# Side-chain swaps in a nanobody designed against mannose-6-phosphate isomerase

The target was a bacterial mannose-6-phosphate isomerase.

Target sequence: MQRVVVANQARFAAEKMQKVPLFESGRFFCDLYCLAPGQSQRVHSHAESDKVYYVLSGRATIQVGGEVDEVDAGIAVLAPAGLAHGVDNRTAGPVTLLVFMAPRPEHG

Starting nanobody, numbered sequentially rather than by an antibody scheme: EVQLLESGGGEVQPGGSLRLSCAASGFTFSDYFMSWYRQAPGKQREWVSTIDDDGLAHYAESVKGRFTISRDNAKNTLYLQMSSLRAEDTAVYYCAKLEEPGLDVDGISKNYWGQGTLVTVKP

Co-folded model of the target and the binder:
């Protein structure tokens, strides 16, 4: 059984948000995203891959398509293939998200 | 012009305490989130603590319970009270004013930075 204590994997750096690989296969990947205050993953899209954002700690501002919402810990958000999506930390605290993507994108 | 000047660094024994200060000017201090970051030799600059404009504090896990961030809006000064210091706390500590978001690339945070103050915890 491969297992990880996800909270222990978090790291935060000044230059940019951190993506910590947790699991992957030929079919998907699963990362921990770590956003210090004021950090973001810019809005982008994946033509053939679905992404799930699950907020583990803090409050994330998440965009999917034309919708933007503040998302508390314990809530998961689907970014379907082809829709623009991004994540922003507009709070003074850290934000962490568990992120799944399938199928794996060419750049992912 | 935004100016941030850190002070209070120095050498300390393990288990010791230090209080860092950051004198701020060139902006309305009370309107902004203020942060401490640190950079150990050979490592990237890492987030330590942020205090919001209402005084609510947040901490990296590595410093929770040992460090206390505070602000004095009347004196335009940010503080970091450090206690139970360990060798891994050795770093240059930077005061930072958080700029509003608007990032165009993956997670780049725009902060105004001070020059830093060195904290050395003796082995």
């Amino acid at each position: 059984m491969q297992r990880v204590v996800v909270a222990n994997q978090a790291r935060f750096a000044a230059e940019k948000m951190q993506k910590v690989p947790l699991f992957e296969s030929g079919r998907f990947f699963c990362d921990l995203y770590c956003l210090a205050p004021g950090q973001s993953q810019r809005v982008h899209s994946h033509a053939e891959s679905d992404k799930v954002y699950y907020v583990l700690s803090g409050r994330a501002t998440i965009q999917v398509g034309g919708e933007v919402d503040e998302v508390d810990a314990g809530i998961a958000v689907l970014a379907p293939a082809g829709l623009a999506h991004g994540v922003d930390n507009r709070t003074a605290g850290p934000v962490t998200l568990l992120v799944f993507m399938a199928p794996r994108p060419e750049h992912g | 012009e935004v100016q941030l000047l850190e002070s209070g660094g120095g050498e300390v024994q393990p288990g010791g305490s230090l209080r860092l200060s950051c004198a701020a000017s060139g902006f309305t201090f009370s309107d902004y989130f203020m942060s401490w970051y640190r950079q150990a030799p050979g490592k990237q600059r890492e987030w330590v603590s942020t205090i919001d404009d209402d005084g609510l504090a947040h901490y990296a896990e590595s410093v929770k319970g040992r460090f206390t961030i505070s602000r004095d809006n009347a004196k335009n000064t940010l503080y970091l009270q450090m206690s139970s210091l360990r060798a891994e706390d050795t770093a240059v500590y930077y005061c930072a004013k958080l700029e509003e978001p608007g990032l165009d690339v993956d997670g780049i945070s725009k902060n105004y930075w001070g020059q830093g103050t060195l904290v050395t915890v003796k082995p």

All structures and binding changes described here were computed, not measured at the bench.

## 1. L98K

The first candidate carried L98K in the binder's CDR3, and predicted affinity decreased sharply. L98 had rested against target P37 and G38, whereas the lysine variant could not be placed reliably on the target. Proline and glycine have no charge to offset a lysine, so burying one there was probably costly. The starting design remained the reference, the best design so far.

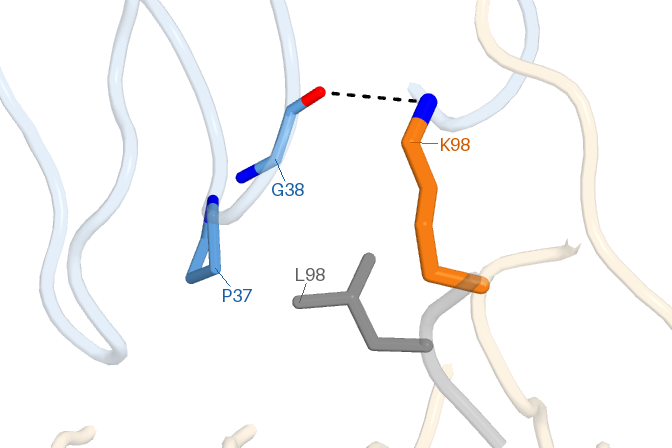
L98K beside target P37 and G38, with the old side chain in gray, the new one in orange and target residues in blue. The close-ups each come from a single predicted structure, whose polar contacts are dashed; a bond that most other predictions lack is treated as absent in the text.

## 2. L98I

At the same position, L98I increased predicted affinity and became part of the reference. I98 kept the contact with target P37 but not the one with G38. Further along CDR3, binder L103 gained a contact with target Q63 and a backbone hydrogen bond to target D88. Isoleucine is hydrophobic like leucine but branches closer to the backbone, which may have settled the loop in a better position.

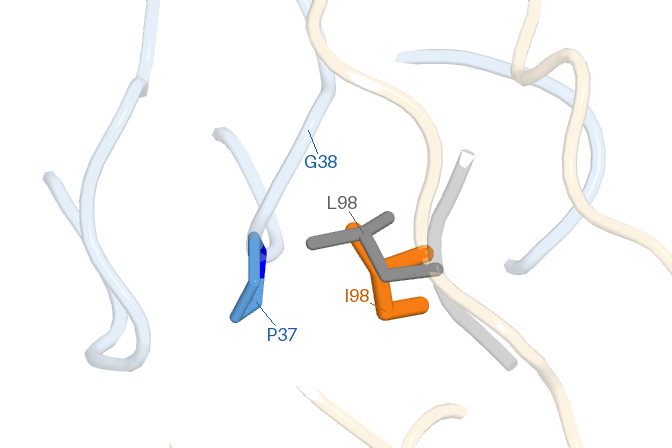
L98I next to target P37 and G38.

## 3. L103F and G107K

Two CDR3 swaps, L103F and G107K, left predicted affinity about the same and were not kept. Binder L103 had lain against target Q63, V68, V87 and D88, and the larger phenylalanine also reached V43, T61, I62 and G86. Binder G107 had only grazed the target, K107 made no lasting contact, and neighbouring D106 lost its contact with target R42. Gains and losses may have cancelled, or neither may have mattered much.

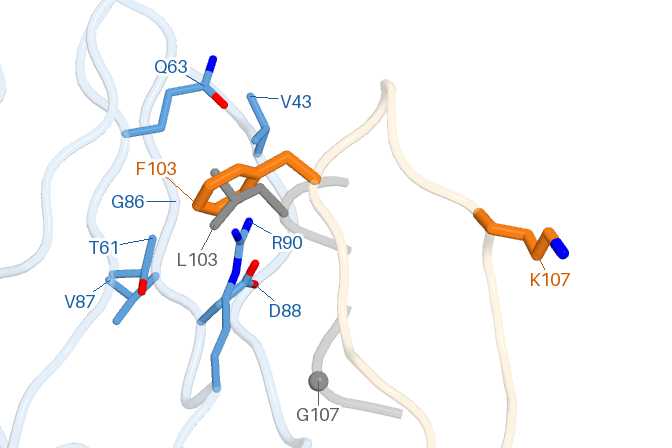
L103F and G107K, with target V43, T61, Q63, G86, V87, D88 and R90.

## 4. H58D and D104Y

Pairing H58D in CDR2 with D104Y in CDR3 caused a large decrease in predicted affinity, so the reference stood. Binder H58 had covered target A92 and G93, while binder D104 had only brushed target R42. The candidate had no dependable binding geometry. A short, charged aspartate seemed a poor substitute for a ring on that uncharged surface, but its effect could not be separated from the tyrosine's.

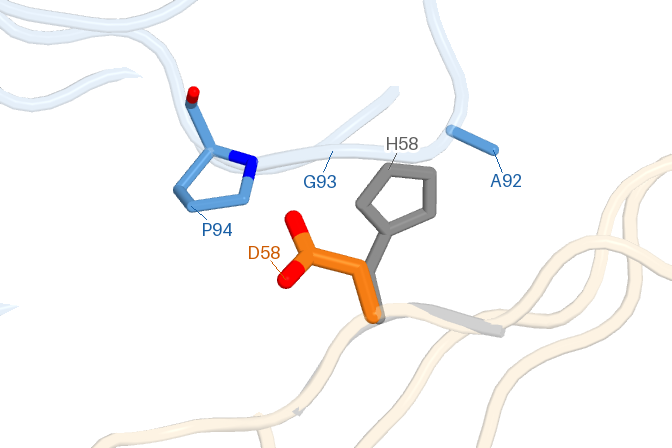
H58D laid onto the reference's pose, near target A92, G93 and P94.

## 5. G102T

With the CDR3 swap G102T, predicted affinity was essentially unchanged, and the reference kept its glycine. The backbone of G102 had formed a hydrogen bond to target S40, whereas T102 only skimmed S40 and D88. Binder L103 also lost its backbone bond to target D88. Apparently the loop could give up both bonds at little net cost.

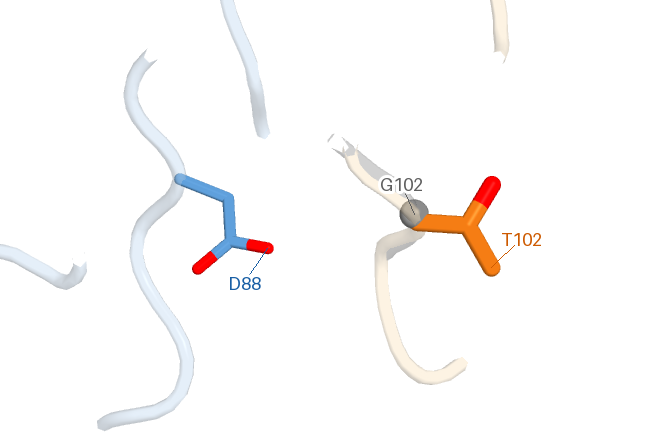
G102T beside target D88.

## 6. I98H and G107M

This candidate combined I98H and G107M in CDR3. Predicted affinity fell steeply, and both swaps were dropped. Binder I98 had sat against target P37, and binder G107 had lightly touched target E15, K16, M17, S40 and R42. The new complex was too uncertain to assign contacts. A polar histidine at 98 may have posed a problem similar to lysine's, although methionine could also have crowded the space around 107.

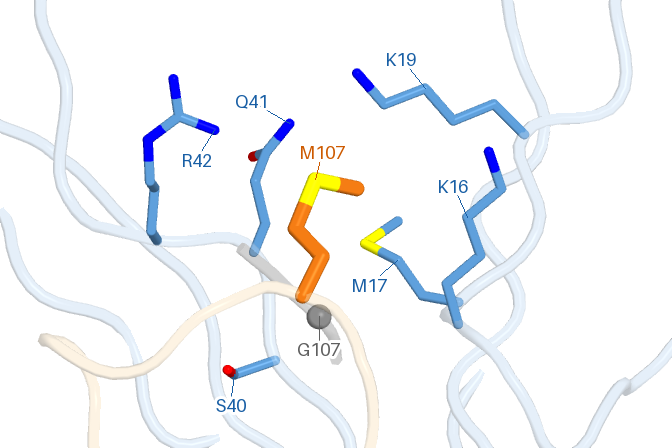
G107M among target K16, M17, K19, S40, Q41 and R42.

## 7. G102Y and L103K

The adjacent CDR3 swaps G102Y and L103K decreased predicted affinity and were not carried forward. Y102 lost glycine's backbone bond to target S40 and found no stable partner. K103 gave up leucine's contacts with target Q63, V68, V87 and D88, including the hydrogen bond, and put its positive charge near target R90. Lost hydrophobic contact and charge repulsion offered a plausible explanation, though the tyrosine may have contributed.

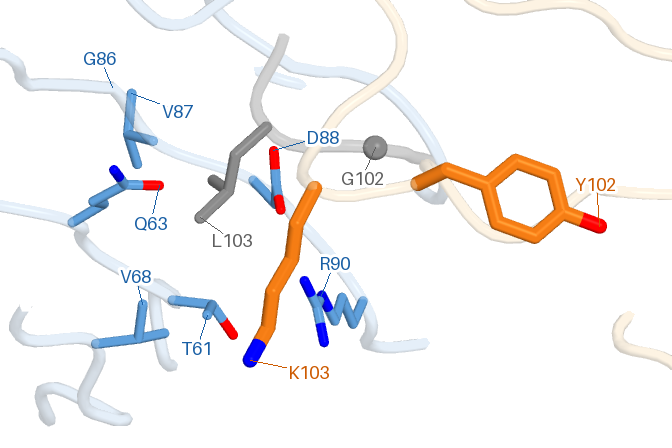
L103K and G102Y, with target T61, Q63, V68, G86, V87, D88 and R90.

## 8. G102T and V105D

G102T returned together with another CDR3 swap, V105D. Predicted affinity increased, making this candidate the reference. Both new residues touched the target only lightly, T102 at S40 and D88, and D105 at S40 and R42. Binder L103 gained a contact with target V43, and binder S109 gained a hydrogen bond to the backbone of target E15.

There were losses too: the backbone bonds from binder positions 102, 103 and 105, the contact of L103 with target Q63, and that of binder D106 with target R42. Because G102T alone had been neutral, the gain pointed to V105D, at least alongside T102. Aspartate may have suited the positive surroundings of R42, although no salt bridge was seen.

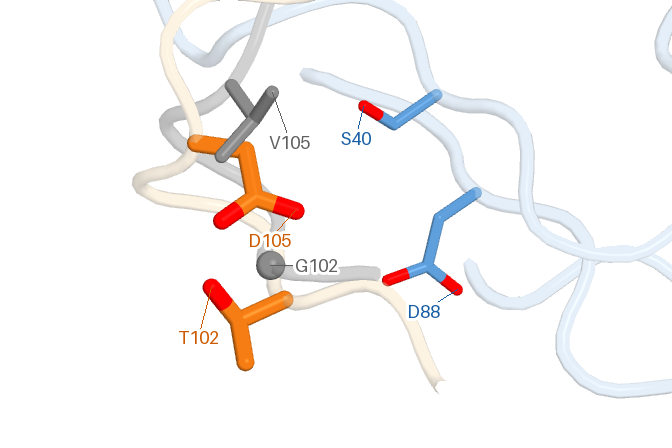
V105D and G102T near target S40 and D88.

## 9. L56T and E100K

L56T in CDR2 and E100K in CDR3 together raised predicted affinity, and both entered the reference. Neither position made a persistent contact with the target before or after, so the contacts did not explain the gain. An effect on loop shape or overall charge was possible, but neither swap could be credited alone.

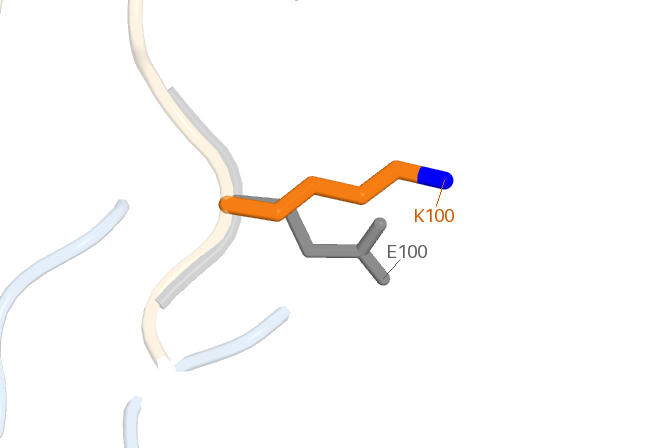
E100K, with no target residue close enough to be drawn.

## 10. D54G and I108R

After D54G in CDR2 and I108R in CDR3, predicted affinity held roughly steady, and the reference was retained. Position 54 engaged the target in neither form. Binder I108 had grazed target E15, and R108 formed a salt bridge with it. However, binder I98 lost its contact with target P37, and binder S109 lost a hydrogen bond to the E15 backbone. Those losses may have offset the new bridge, and salt bridges exposed to water often add little anyway.

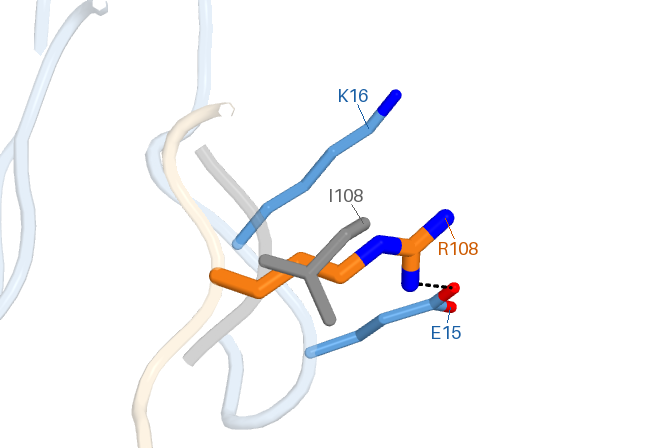
I108R beside target E15 and K16.

## 11. I108E

I108E put the opposite charge at the same position. It made no appreciable difference to predicted affinity and was not adopted. E108 made only glancing contact with target E15 and K16. Binder T102 gained a backbone bond to target S40, while binder L103 lost contact with target V68 and binder S109 lost a bond to the E15 backbone. Tolerance of either charge suggested that position 108 contributed little.

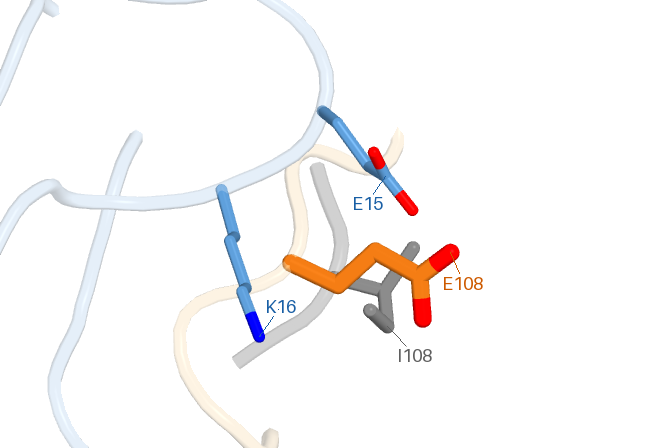
I108E beside target E15 and K16.

## 12. D52Q and S109E

The next swaps were D52Q in CDR2 and S109E in CDR3. Predicted affinity decreased greatly, leaving the reference in place. Q52 sat more firmly against target A92 than aspartate had. S109, however, had made hydrogen bonds to target Q39 and the backbone of A14 and E15, and E109 kept none of them. Binder I98 also came away from target P37. Losing the small serine's bonds was the likelier cause, perhaps worsened by repulsion from E15, but S109E was not tested alone.

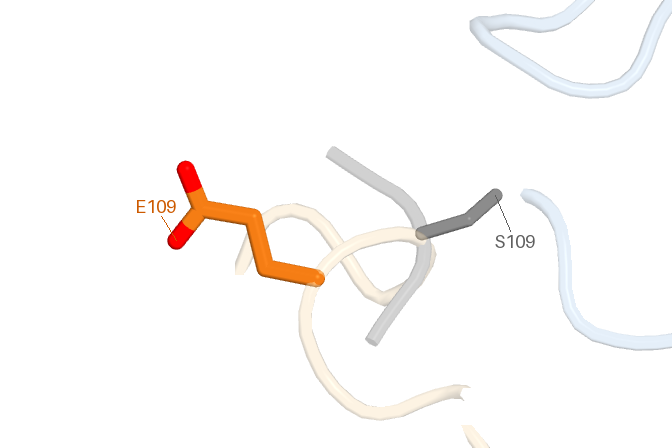
S109E, with the old binder laid onto the new pose and no target residue near enough to be drawn.

## 13. F33S and D106E

Combining F33S in CDR1 with D106E in CDR3 lowered predicted affinity by a wide margin, and the pair was discarded. The F33 ring had lain across target T91 and A92, while serine scarcely reached A92. Binder position 106 kept both its charge and its faint contact with target R42. The missing ring was therefore the more plausible cause, though the pairing left this unproven.

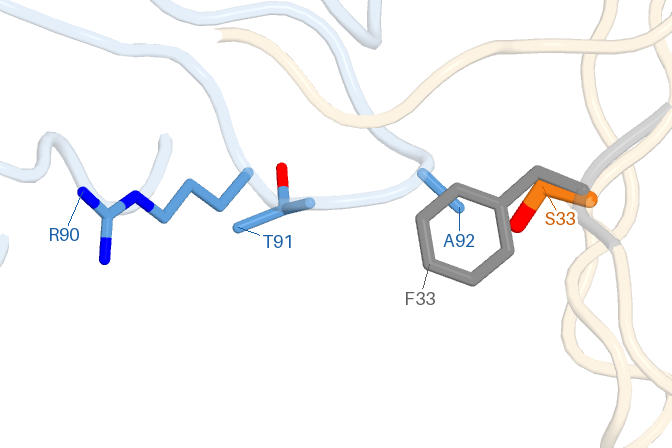
F33S near target R90, T91 and A92.

## 14. L103F

Tried alone, L103F left predicted affinity about level, so the reference kept leucine. L103 already contacted target V43, Q63, V68, G86, V87 and D88, and shared a backbone hydrogen bond with V43. Phenylalanine added target T61 and I62 but lacked that bond. As in candidate 3, wider coverage brought no clear gain, suggesting that leucine filled this patch adequately.

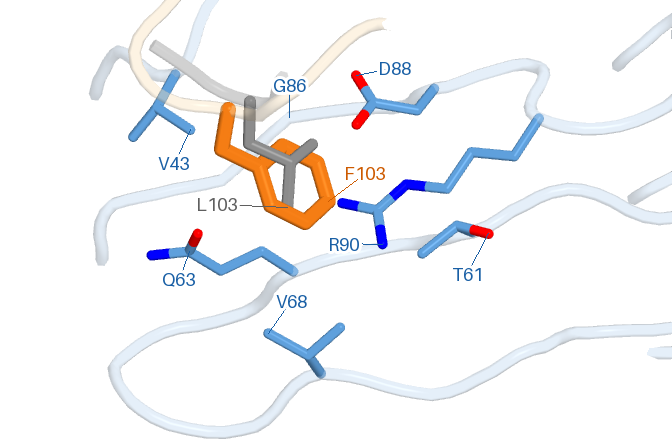
L103F against target V43, T61, Q63, V68, G86, D88 and R90.

## 15. H58F

The CDR2 swap H58F had little effect on predicted affinity and was not retained. Phenylalanine preserved histidine's contacts with target A92 and G93 and extended to P94. This suggested that the flat shape of histidine mattered more here than its polar nitrogens.

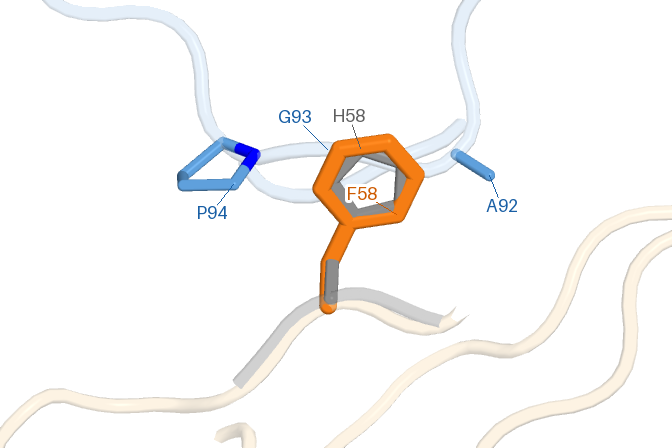
H58F beside target A92, G93 and P94.

## 16. H58Y and T102N

A candidate with H58Y in CDR2 and T102N in CDR3 roughly matched the reference in predicted affinity and did not replace it. Like phenylalanine, Y58 lay against target A92, G93 and P94. N102 brushed target S40 and D88 just as threonine had. Each swap preserved the general character of its position, a ring at 58 and a small polar group at 102, which probably explained the tolerance.

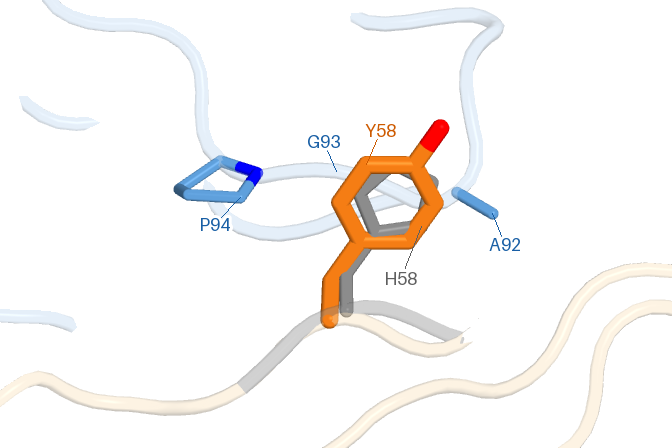
H58Y beside target A92, G93 and P94.

## 17. H58I and D105V

H58I was paired with D105V, which restored the original CDR3 valine. Predicted affinity dropped sharply, and neither swap was kept. Binder H58 had rested on target A92 and G93, with binder D105 near target S40 and R42, but no trustworthy arrangement emerged for the candidate. Reverting 105 may have undone the gain of candidate 8, and branched isoleucine may have been a poor replacement for a flat ring. Their shares could not be separated.

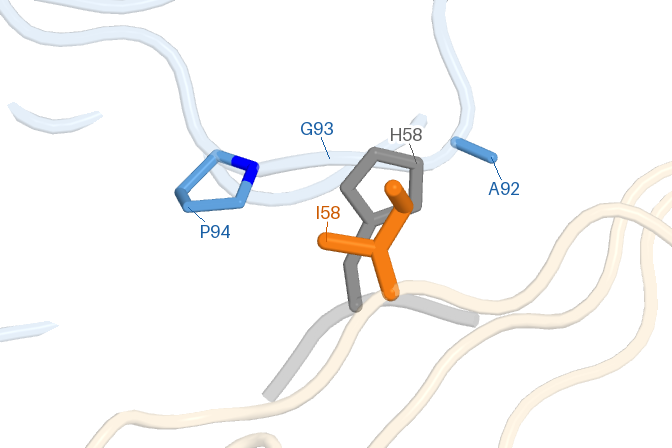
H58I near target A92, G93 and P94.

## 18. F33T

The single CDR1 swap F33T decreased predicted affinity, so phenylalanine stayed in the reference. Threonine maintained contact with target A92 but lost T91. Binder L103 regained its backbone bond to target D88, which was not enough to compensate. With no second swap involved, this result tied the loss to position 33, probably because a small side chain could not span both target residues.

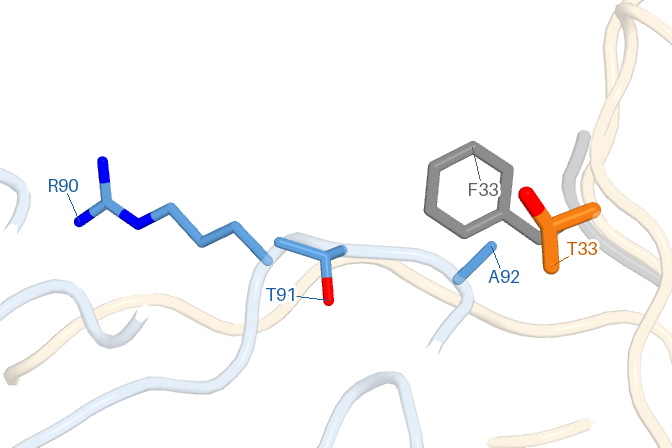
F33T near target R90, T91 and A92.

## 19. F33L and G107F

F33L in CDR1 and G107F in CDR3 produced a large decrease in predicted affinity, and the reference stood. Like threonine, L33 contacted target A92 but not T91. F107 grazed target S40 and R42, where glycine had grazed E15, K16 and S40. Binder I98 lost target P37, and binder S109 lost hydrogen bonds to the backbone of target A14 and E15. Bulk at 107 may have displaced CDR3 and compounded the loss of the ring at 33.

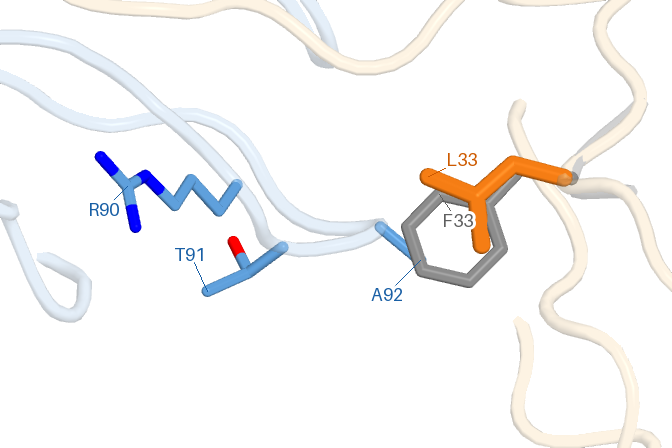
F33L near target R90, T91 and A92.

## The best design and what the predictions favor

Candidate 9 was the best design overall. It carried L56T, L98I, E100K, G102T and V105D, and its predicted affinity was far higher than that of the start, with a confidently modelled interface.

Final sequence: EVQLLESGGGEVQPGGSLRLSCAASGFTFSDYFMSWYRQAPGKQREWVSTIDDDGTAHYAESVKGRFTISRDNAKNTLYLQMSSLRAEDTAVYYCAKIEKPTLDDDGISKNYWGQGTLVTVKP

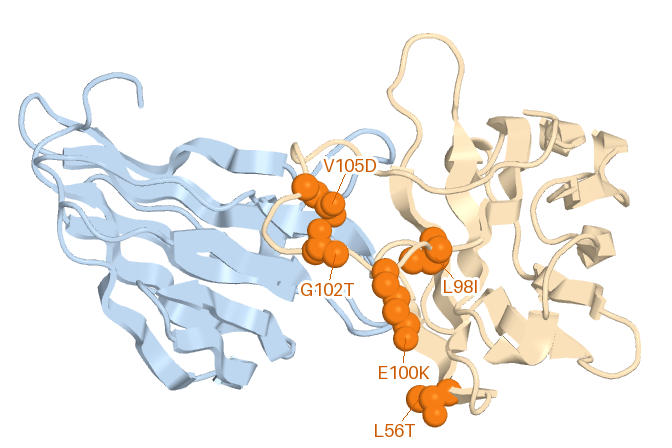
The whole final complex, with the target in pale blue, the binder in pale orange and side chains that differ from the start as orange spheres.

The predictions favor hydrophobic side chains at two CDR3 positions: isoleucine at 98 against target P37, and leucine or phenylalanine at 103 on the patch around target V43, V68 and V87. They also favor rings along the target loop from T91 to P94, with phenylalanine at binder position 33 and histidine, phenylalanine or tyrosine at 58. Serine appears well suited to 109, where it bonds to target A14, E15 and Q39. Aspartate is preferred to valine at 105, near target R42, at least with T102 present. The binder pair T56 and K100 is favored for reasons the contacts do not reveal.

The rest of the modelled interface was never varied, so its preferences remain untested. Binder Y37, Q44, R45 and W113 gathered around target A13 and A14, while binder W47 met target F12, A36, P37 and P94. Binder T50 contacted target P37 and A92, and binder P101 lay against target G38, D88 and R90.

The predictions most directly disfavor lysine at 98 and shrinking F33 to threonine. Paired swaps also caution against serine or leucine at 33, histidine at 98, lysine at 103, glutamate at 109, losing the ring at 58 and bulky hydrophobic residues at 107. Extra contacts at 58 or 103 and a salt bridge from 108 brought no clear predicted gain, so the results favor preserving the fit of the main positions over simply adding contacts.